Target, the iron-sulfur cluster insertion protein ErpA from Acetoanaerobium (possibly one domain of it): MSITVDKKASDELKSILSEKNINTDTLRIFLSGMGSSGPMFNLAQDEAKDSDLKVEFEGLNFVVDKTLVSQYDGFEVLYVEQGDMGGVYVQALNVGESSGCSSCSGCS
Starting binder, a nanobody of 115 residues: QVQLVESGGGLVQAGGSLRLSCAASGFTVENRFVAWYRQAPGKEREWVAAIGAVFDSTKYADSVKGRFTISRDNAKNTVYLQMNSLKPEDTAVYYCYVFRPSSYWGQGTQVTVSA

The two are predicted to dock like this:
């Protein structure tokens, strides 16, 4: 599983795109920076490329470079809430983890 | 060292304007969820405005819509709250908050609006 999209995040993205008059159905997951808590990812409008992994969810296409998927094992597009506010957030599945055994229930 | 420092508060007459600043150090505000909260005496802290990571989307509490504007200046690593048409009801300590990927609060800046 390479990209997962929360329904509420998808709905919010459609609202944002409409409000900002962004005429696209394709959104790129990209590395936007490196913070003290690890890599940060964001979404931008773009066109799909042959090097991308593409996942369609409810009329939106989410694309990401396959090498990025290999590096981070996949991505989530989430809707994050705190109190009365919320918004879309993108995160990688495997942030900062090397090839170590962090959930090795079979290790004794 | 991670810090959020608010500034720009003060005493202003009703109908006036103030511009609050939230300067970050130890991390960047670019592509982060940044919000302003406020707390009036004897009341709970309440959300005022937010600027999101994706497409810099903005949201406002109903009580401030049309009067307050949140913005972000990545070059200065600072988020602003422009407050216009201030009312005595806007009197509060205003806090800057970043909640993703980690959570940080500022120390607050006092805004006092006199009748």
């Amino acid at each position: 599983m390479s990209i997962t999209v929360d329904k509420k995040a998808s709905d919010e993205l459609k609202s944002i795109l409409s409000e900002k008059n962004i005429n696209t159905d394709t959104l790129r997951i990209f590395l936007s920076g490196m913070g003290s808590s690890g890599p940060m990812f964001n979404l931008a409008q773009d066109e799909a490329k042959d090097s991308d992994l593409k996942v369609e969810f409810e009329g939106l296409n989410f694309v990401v470079d396959k090498t990025l998927v290999s590096q981070y094992d996949g991505f989530e597009v989430l809707y994050v809430e705190q109190g009365d506010m919320g918004g879309v957030y993108v995160q990688a599945l495997n942030v900062g983890e090397s090839s170590g055994c962090s959930s090795c229930s079979g290790c004794s | 060292q991670v810090q959020l420092v608010e500034s720009g508060g003060g005493l202003v007459q009703a109908g006036g304007s103030l511009r609050l600043s939230c300067a970050a150090s130890g991390f960047t505000v670019e592509n982060r969820f940044v919000a302003w909260y406020r707390q009036a005496p004897g009341k709970e802290r309440e959300w005022v405005a937010a600027i999101g990571a994706v497409f810099d989307s903005t949201k406002y509490a109903d009580s401030v819509k049309g009067r307050f504007t949140i913005s972000r200046d990545n070059a200065k690593n600072t988020v602003y709250l422009q407050m216009n048409s201030l009312k005595p009801e806007d009197t509060a300590v205003y806090y800057c908050y970043v909640f993703r990927p980690s959570s940080y609060w500022g120390q607050g800046t006092q805004v006092t609006v006199s009748a």

Residues are numbered sequentially along each chain as shown, not by an antibody scheme. No laboratory measurements enter here: the structures and the binding outcomes alike are computed predictions.

The site on the target combines a helix (E12, L13, S15, I16, L17, E19, K20) with neighbouring strands. Three surfaces matter. A greasy pocket is formed by target I16, L17, I22, L27 and A44. Acidic E12 and E19 lie along the helix. A strand region offers M40, N42, V80, M85, G86, G87, V88 and Y89.

The starting nanobody reaches the pocket with F55 in CDR2, while its K59 forms a salt bridge with target E12. CDR1 and CDR3 cover the strands. This design is the first incumbent; each candidate below is made from the incumbent of its moment and compared with it.

## Candidate 1: N31→K

Problem: Binder N31, in CDR1, hydrogen-bonds to target N42. Tell me if N31→K compromises binding.

Solution: Yes, binding is predicted to be compromised, and the incumbent stays. K31 lies against target S32 and M40 instead, without the bond to N42. Losing that polar contact is a plausible cost.

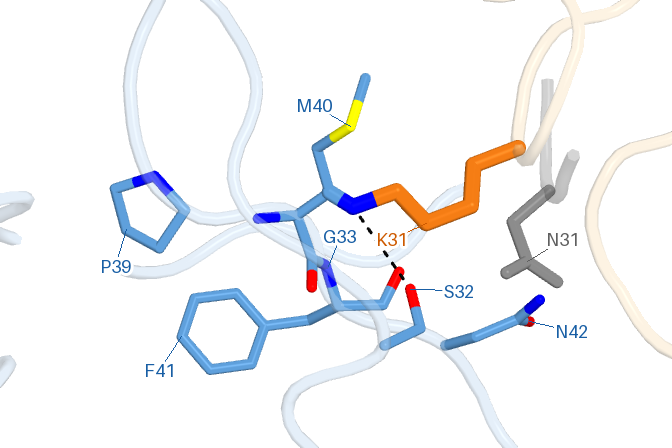
N31→K beside target S32, M40 and N42, with the old side chain gray, the new one orange and the target's residues blue. The close-ups each come from a single predicted structure, whose polar contacts are dashed; the discussion ignores those that don't recur across predictions.

## Candidate 2: P101→F

Problem: Binder P101, in CDR3, only grazes target S37, M40 and Y89. Tag the P101→F variant with one of: better, worse, tie.

Solution: Worse, by a wide margin in the prediction; the incumbent stays. The model offers no trustworthy placement for F101, and the slight contacts of P101 don't explain so large a drop. Perhaps the loop needs proline's rigid ring.

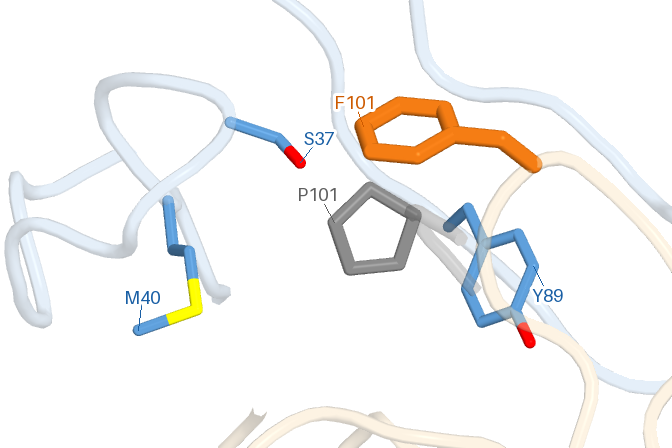
P101→F near target S37, M40 and Y89.

## Candidate 3: Y97→M

Problem: Binder Y97, in CDR3, hydrogen-bonds to target Q82 and lies against Q82 and M85. Would Y97→M disrupt binding to the target?

Solution: Yes, binding is predicted to be disrupted, so the incumbent stays. M97 has no reliable modelled position. Methionine is greasy but lacks tyrosine's hydroxyl and ring, which probably matters beside Q82.

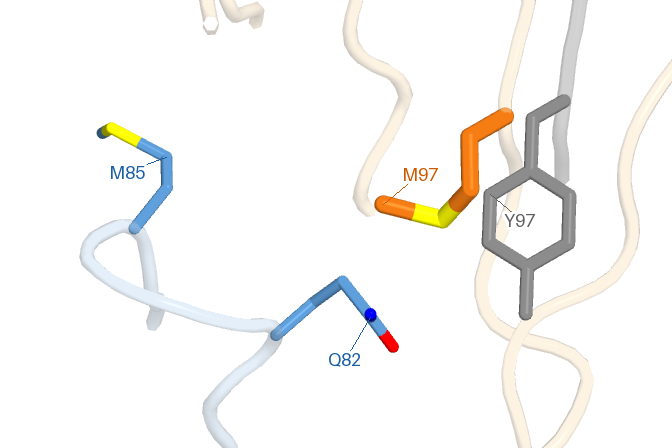
Y97→M near target Q82 and M85.

## Candidate 4: V54→M + F99→M

Problem: In CDR2, binder V54 sits against target L43 and V88. In CDR3, F99 covers target V80, Q82 and M85. Tell me whether V54→M + F99→M leaves the binder binding the target better or worse than the running best.

Solution: Much worse, by prediction; the incumbent stays. Neither methionine is placed with confidence, so there are no new contacts to read. Both are long and flexible, but this pair cannot show which substitution does the harm.

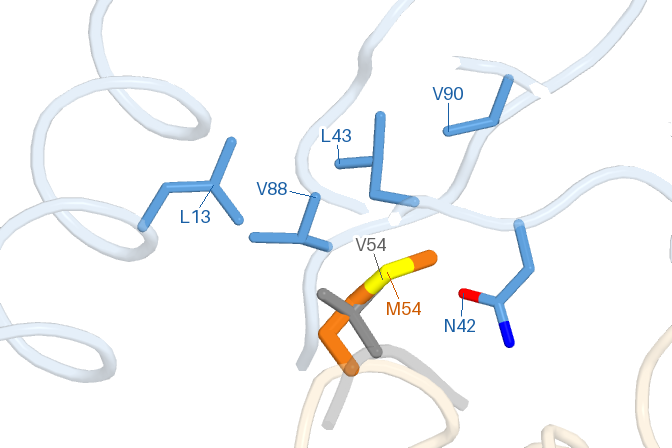
V54→M among target N42, L43 and V88.

## Candidate 5: F55→I

Problem: Binder F55, in CDR2, fills the greasy pocket, touching target I16, L17, K20, I22, L27 and A44, and its backbone hydrogen-bonds to K20. Tell me if F55→I compromises binding.

Solution: Yes, the model expects weaker binding, and the incumbent stays. I55 touches only target L43, with its backbone now bonded to N42. Isoleucine is smaller and has no aromatic ring, so it probably leaves the pocket underfilled.

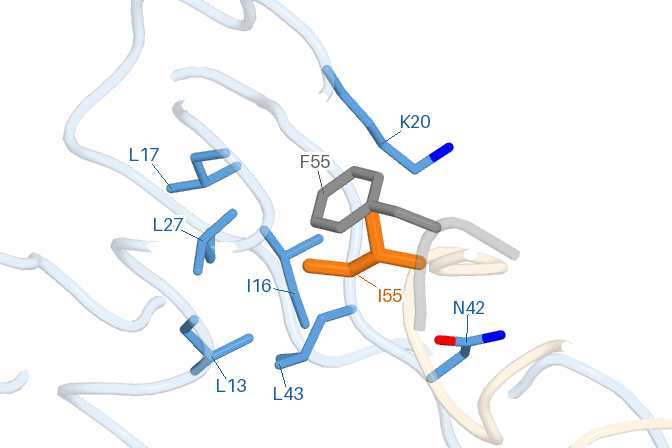
F55→I with target I16, L17, L27, N42 and L43.

## Candidate 6: F33→W

Problem: Binder F33, in CDR1, rests on target G87, V88 and Y89. Tag the F33→W variant with one of: better, worse, tie.

Solution: Tie, as predicted, so the incumbent stays. W33 shifts its contacts to target V80, G86 and G87. Both side chains are large, flat and aromatic, which may be why one substitutes for the other so evenly.

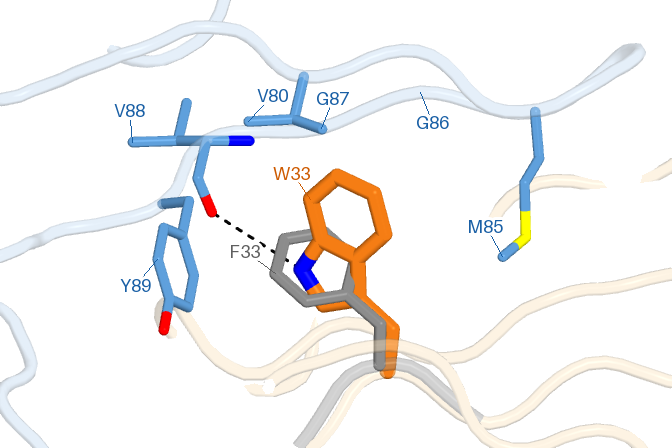
F33→W beside target V80, G86, G87, V88 and Y89.

## Candidate 7: A53→Y + S57→R

Problem: Both positions are in CDR2. Binder A53 makes a backbone hydrogen bond to target N42, and S57 touches I16 on the helix. Would A53→Y + S57→R disrupt binding to the target?

Solution: No, it is predicted to enhance binding, and this variant becomes the incumbent. R57 forms salt bridges with target E12 and E19, hydrogen-bonds to S15 and still touches I16. Y53 covers N42 and Y89 and bonds to the backbone of V90. Positive charge suits the acidic helix, but the gain belongs to the pair.

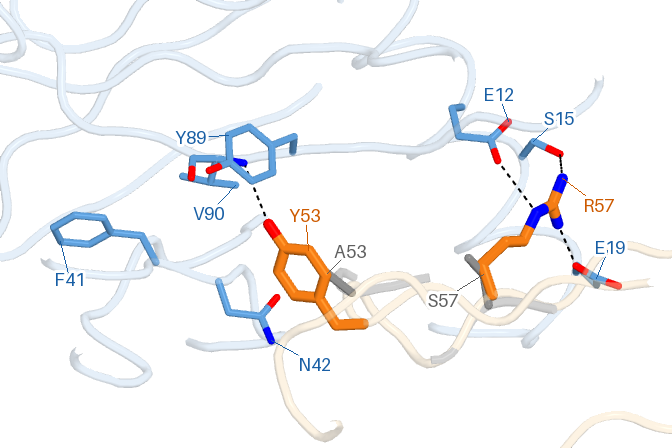
A53→Y and S57→R with target E12, S15, E19, N42, Y89 and V90.

## Candidate 8: G52→Y

Problem: Binder G52, in CDR2, has no lasting contact with the target. Tell me whether G52→Y leaves the binder binding the target better or worse than the running best.

Solution: Better, in the computed ranking; Y52 is carried forward in the new incumbent. Its side chain hydrogen-bonds to the backbone of target G86 and covers G86 and G87. The flat glycine surface probably leaves room for an aromatic ring. This substitution was made alone, so the predicted gain is its own.

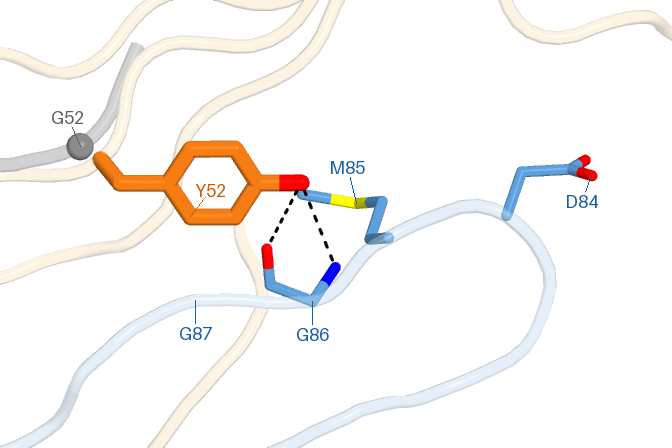
G52→Y over target M85, G86 and G87.

## Candidate 9: R32→Y + F33→W + Y53→N

Problem: In CDR1, binder R32 hardly meets target M40, and F33 rests on G87 and Y89. In CDR2, Y53 covers N42 and Y89 and bonds to the backbone of V90. Tell me if R32→Y + F33→W + Y53→N compromises binding.

Solution: It doesn't; the prediction is that it strengthens it, and all three substitutions enter the incumbent. Y32 now lies against target M40, W33 spans V80, M85, G86, G87 and Y89, and the backbone of N53 bonds to N42. The added aromatic surface may help, but the three shares cannot be separated.

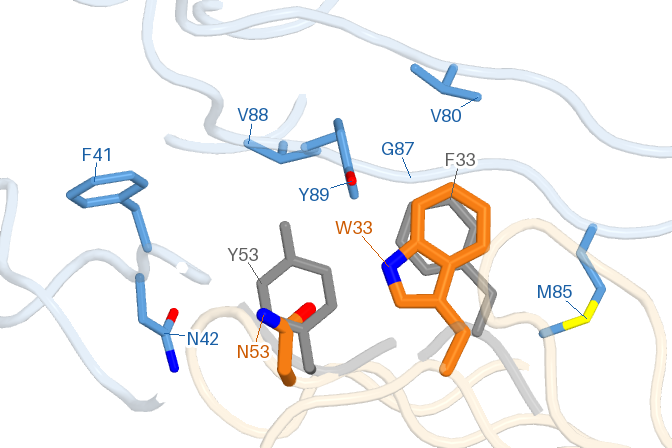
F33→W and Y53→N with target N42, V80, M85, G87 and Y89.

## Candidate 10: V34→I + Y52→T + N53→G

Problem: Binder V34, in CDR1, is nearly out of reach of target M85. In CDR2, Y52 covers M85, G86 and G87 and bonds to the backbone of G86, while the backbone of N53 bonds to N42. Tag the V34→I + Y52→T + N53→G variant with one of: better, worse, tie.

Solution: Worse, and predicted to be far so; the incumbent stays. None of the three new residues has a dependable modelled position. Threonine lacks the ring of Y52, a likely loss, though the blame cannot be divided.

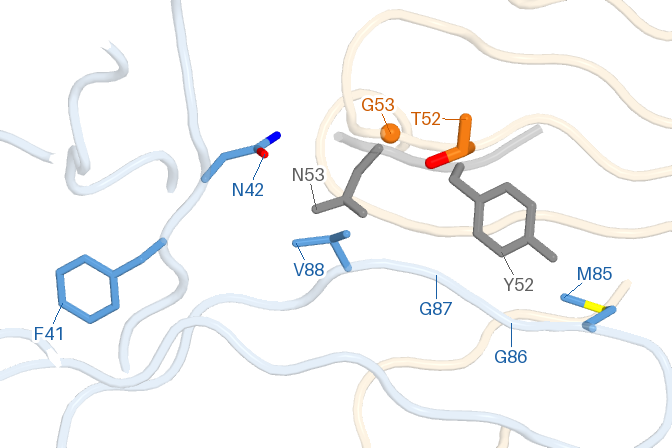
Y52→T and N53→G near target N42, M85, G86 and G87.

## Candidate 11: W33→L + K59→Q

Problem: Binder W33 covers target V80, M85, G86, G87 and Y89. Binder K59, in CDR2, pairs with E12 and hydrogen-bonds to Y79 and to the backbone of G86. Would W33→L + K59→Q disrupt binding to the target?

Solution: Yes, binding is predicted to be severely disrupted, and the incumbent stays. The model settles on no clear arrangement for either residue. Leucine gives up aromatic surface and glutamine gives up the positive charge; either loss, or both, could be responsible.

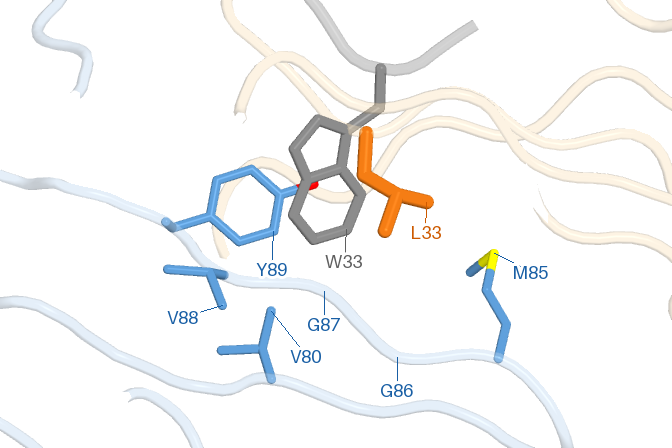
W33→L near target V80, M85, G86, G87 and Y89.

## Candidate 12: A35→S + R57→P

Problem: Binder A35, in CDR1, touches target M85. Binder R57 bridges to E12 and E19 and lies against I16. Tell me whether A35→S + R57→P leaves the binder binding the target better or worse than the running best.

Solution: Neither; predicted binding looks about equal, and the incumbent stays. P57 keeps only I16, and S35 has little left of M85. Elsewhere, R100 gains contact with target M40 and a bond to the backbone of F41, and D56 gains a backbone bond to K20. These gains may offset the lost salt bridges.

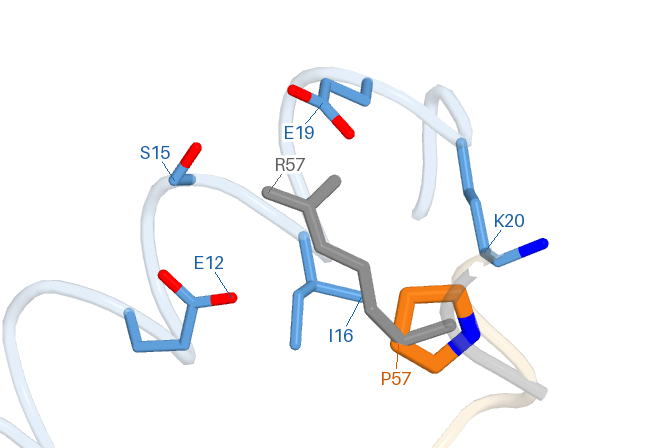
R57→P beside target E12, I16 and E19.

## Candidate 13: V54→L

Problem: Binder V54 sits against target L43 and V88. Tell me if V54→L compromises binding.

Solution: Yes, and the predicted loss is large; the incumbent stays. Yet L54 keeps both contacts and adds N42, while W33 loses its contact with Y89. The contacts don't account for a drop this size. A tight fit that resents extra bulk is one possibility.

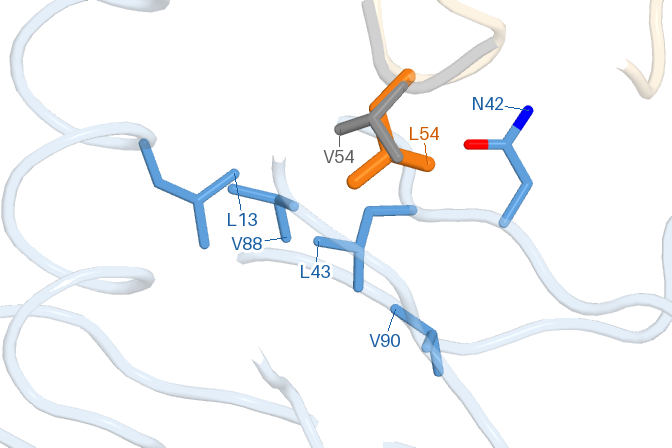
V54→L among target N42, L43 and V88.

## Candidate 14: Y32→V + R100→F

Problem: Binder Y32 rests on target M40, and R100, in CDR3, hydrogen-bonds to S36. Tag the Y32→V + R100→F variant with one of: better, worse, tie.

Solution: Worse, by prediction, so the incumbent stays. V32 loses its hold on the target, while F100 trades the bond to S36 for contact with V80 and Y89. That greasy contact evidently doesn't make up for the other changes, though the two substitutions remain entangled.

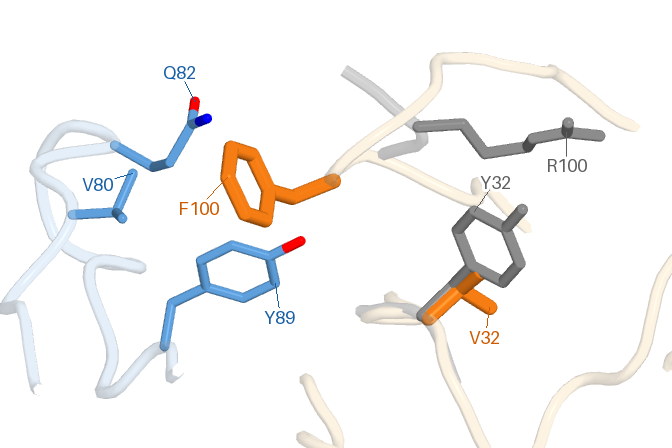
Y32→V and R100→F near target V80, Q82 and Y89, with the old binder laid onto the new pose.

## Candidate 15: F55→I + R100→S

Problem: Binder F55 now fills a pocket of target L13, I16, L17, I22, L27, L43 and A44, with a backbone bond to K20. R100 bonds to S36. Would F55→I + R100→S disrupt binding to the target?

Solution: Yes, with a large predicted loss; the incumbent stays. Neither new residue can be placed reliably. Isoleucine at 55 also loses when tried alone, so underfilling the pocket probably contributes; the share due to S100 is unknown.

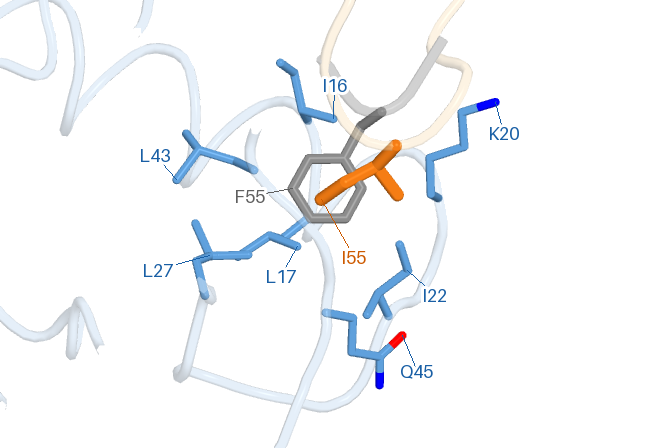
F55→I in the pocket of target I16, L17, I22, L27 and L43.

## Candidate 16: N31→L + P101→G

Problem: Binder N31 hydrogen-bonds to target S32 and touches M40, while P101 has only a faint contact with S37. Tell me whether N31→L + P101→G leaves the binder binding the target better or worse than the running best.

Solution: Much worse, the model predicts, and the incumbent stays. It yields no clear position for L31 or G101. Leucine cannot make the hydrogen bond, and glycine loosens the loop where proline stiffens it; which matters more is unresolved.

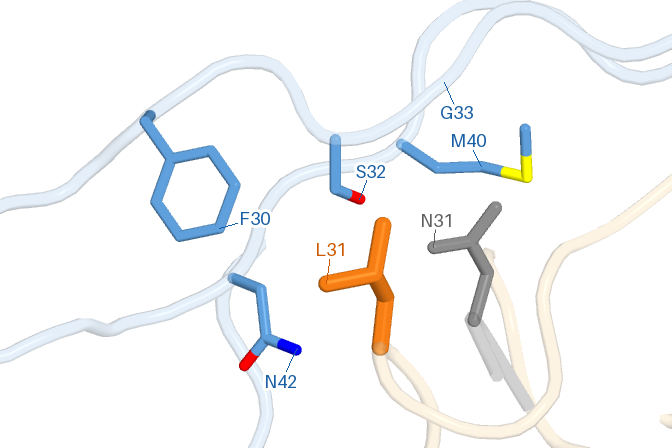
N31→L near target S32, M40 and N42.

## Candidate 17: V34→W + R57→L + K59→T

Problem: Binder V34 scarcely meets target M85. R57 bridges to E12 and E19 and touches I16; K59 bridges to E12 and bonds to Y79 and the backbone of G86. Tell me if V34→W + R57→L + K59→T compromises binding.

Solution: Yes, binding is predicted to be badly compromised; the incumbent stays. L57 keeps only I16, T59 holds nothing steadily, and W34 gains little. Two positive charges facing an acidic helix are gone, a likely cost, though W34 may also contribute.

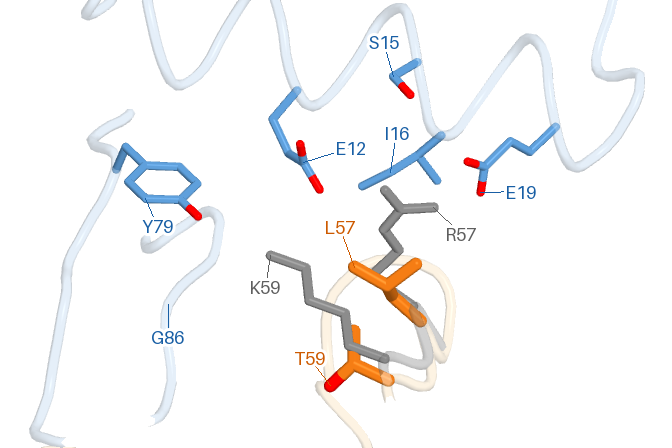
R57→L and K59→T with target E12, I16, E19, Y79 and G86.

## Candidate 18: W33→L + N53→T + F55→E

Problem: Binder W33 covers the strand region from V80 to Y89, the backbone of N53 bonds to target N42, and F55 fills the greasy pocket. Tag the W33→L + N53→T + F55→E variant with one of: better, worse, tie.

Solution: Worse, again by a large predicted margin; the incumbent stays. No new residue has a credible modelled position. A negative charge suits a greasy pocket poorly, which is probably part of the trouble, but three substitutions share the result.

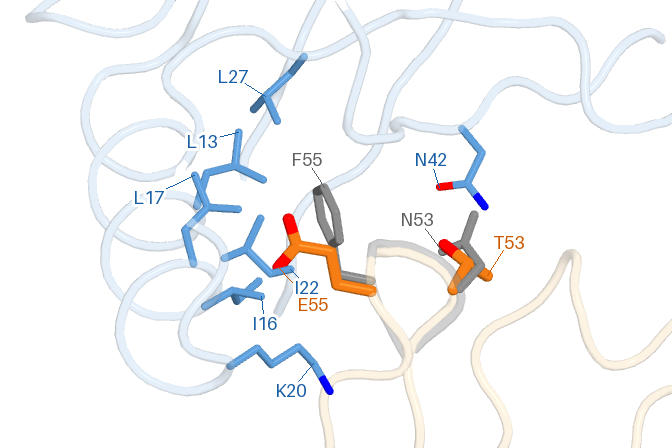
F55→E and N53→T near target I16, L17, I22, L27 and N42, with the variant laid onto the earlier design's pose.

## The final design

The best design overall is the incumbent set by candidate 9. It differs from the start by R32→Y, F33→W, G52→Y, A53→N and S57→R, and is predicted to bind far better than the start.

Final binder: QVQLVESGGGLVQAGGSLRLSCAASGFTVENYWVAWYRQAPGKEREWVAAIYNVFDRTKYADSVKGRFTISRDNAKNTVYLQMNSLKPEDTAVYYCYVFRPSSYWGQGTQVTVSA

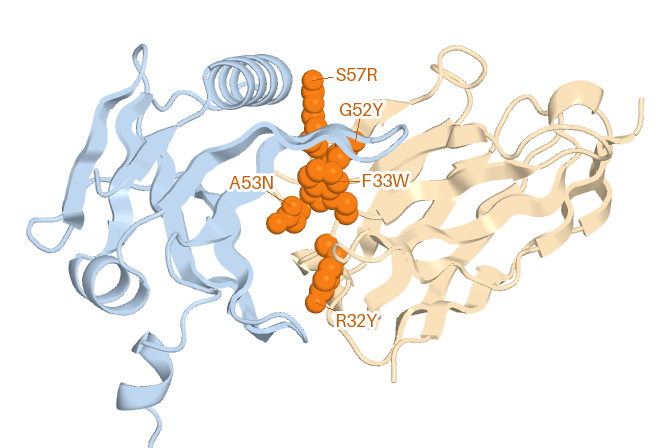
The whole final complex, target pale blue and binder pale orange, with the side chains that differ from the start as orange spheres.

## What this target wants from a binder

The predictions favor a large aromatic at binder position 55 to fill the pocket around target I16, L17, I22 and L27. Isoleucine falls short there even alone, and glutamate appears only in a losing combination. Next to it, position 54 favors compact valine: leucine alone is costly, and methionine loses in company.

Across target G86 and G87, tyrosine at 52 is the clearest single gain. Position 33 accepts phenylalanine or tryptophan about equally when tested alone, while leucine occurs only in losing combinations. Tyrosine at 32 arrives with a winning group, so its own value is unproven.

Facing the acidic helix, lysine at 59 looks worth keeping, though it was never replaced alone. Arginine at 57 joins in a gain, yet proline there, paired with A35→S, costs nothing overall; its salt bridges look helpful rather than essential.

At the edges, the predictions favor asparagine at 31, tyrosine at 97 and proline at 101, each of which loses when replaced singly. Proline's case is a reminder that a residue with little target contact can still matter. For 99 and 100, the evidence favors keeping phenylalanine and arginine, but only from combined substitutions.

What to avoid, then, is underfilling the pocket, adding bulk at 54, and giving up the positive charges at 57 and 59 together.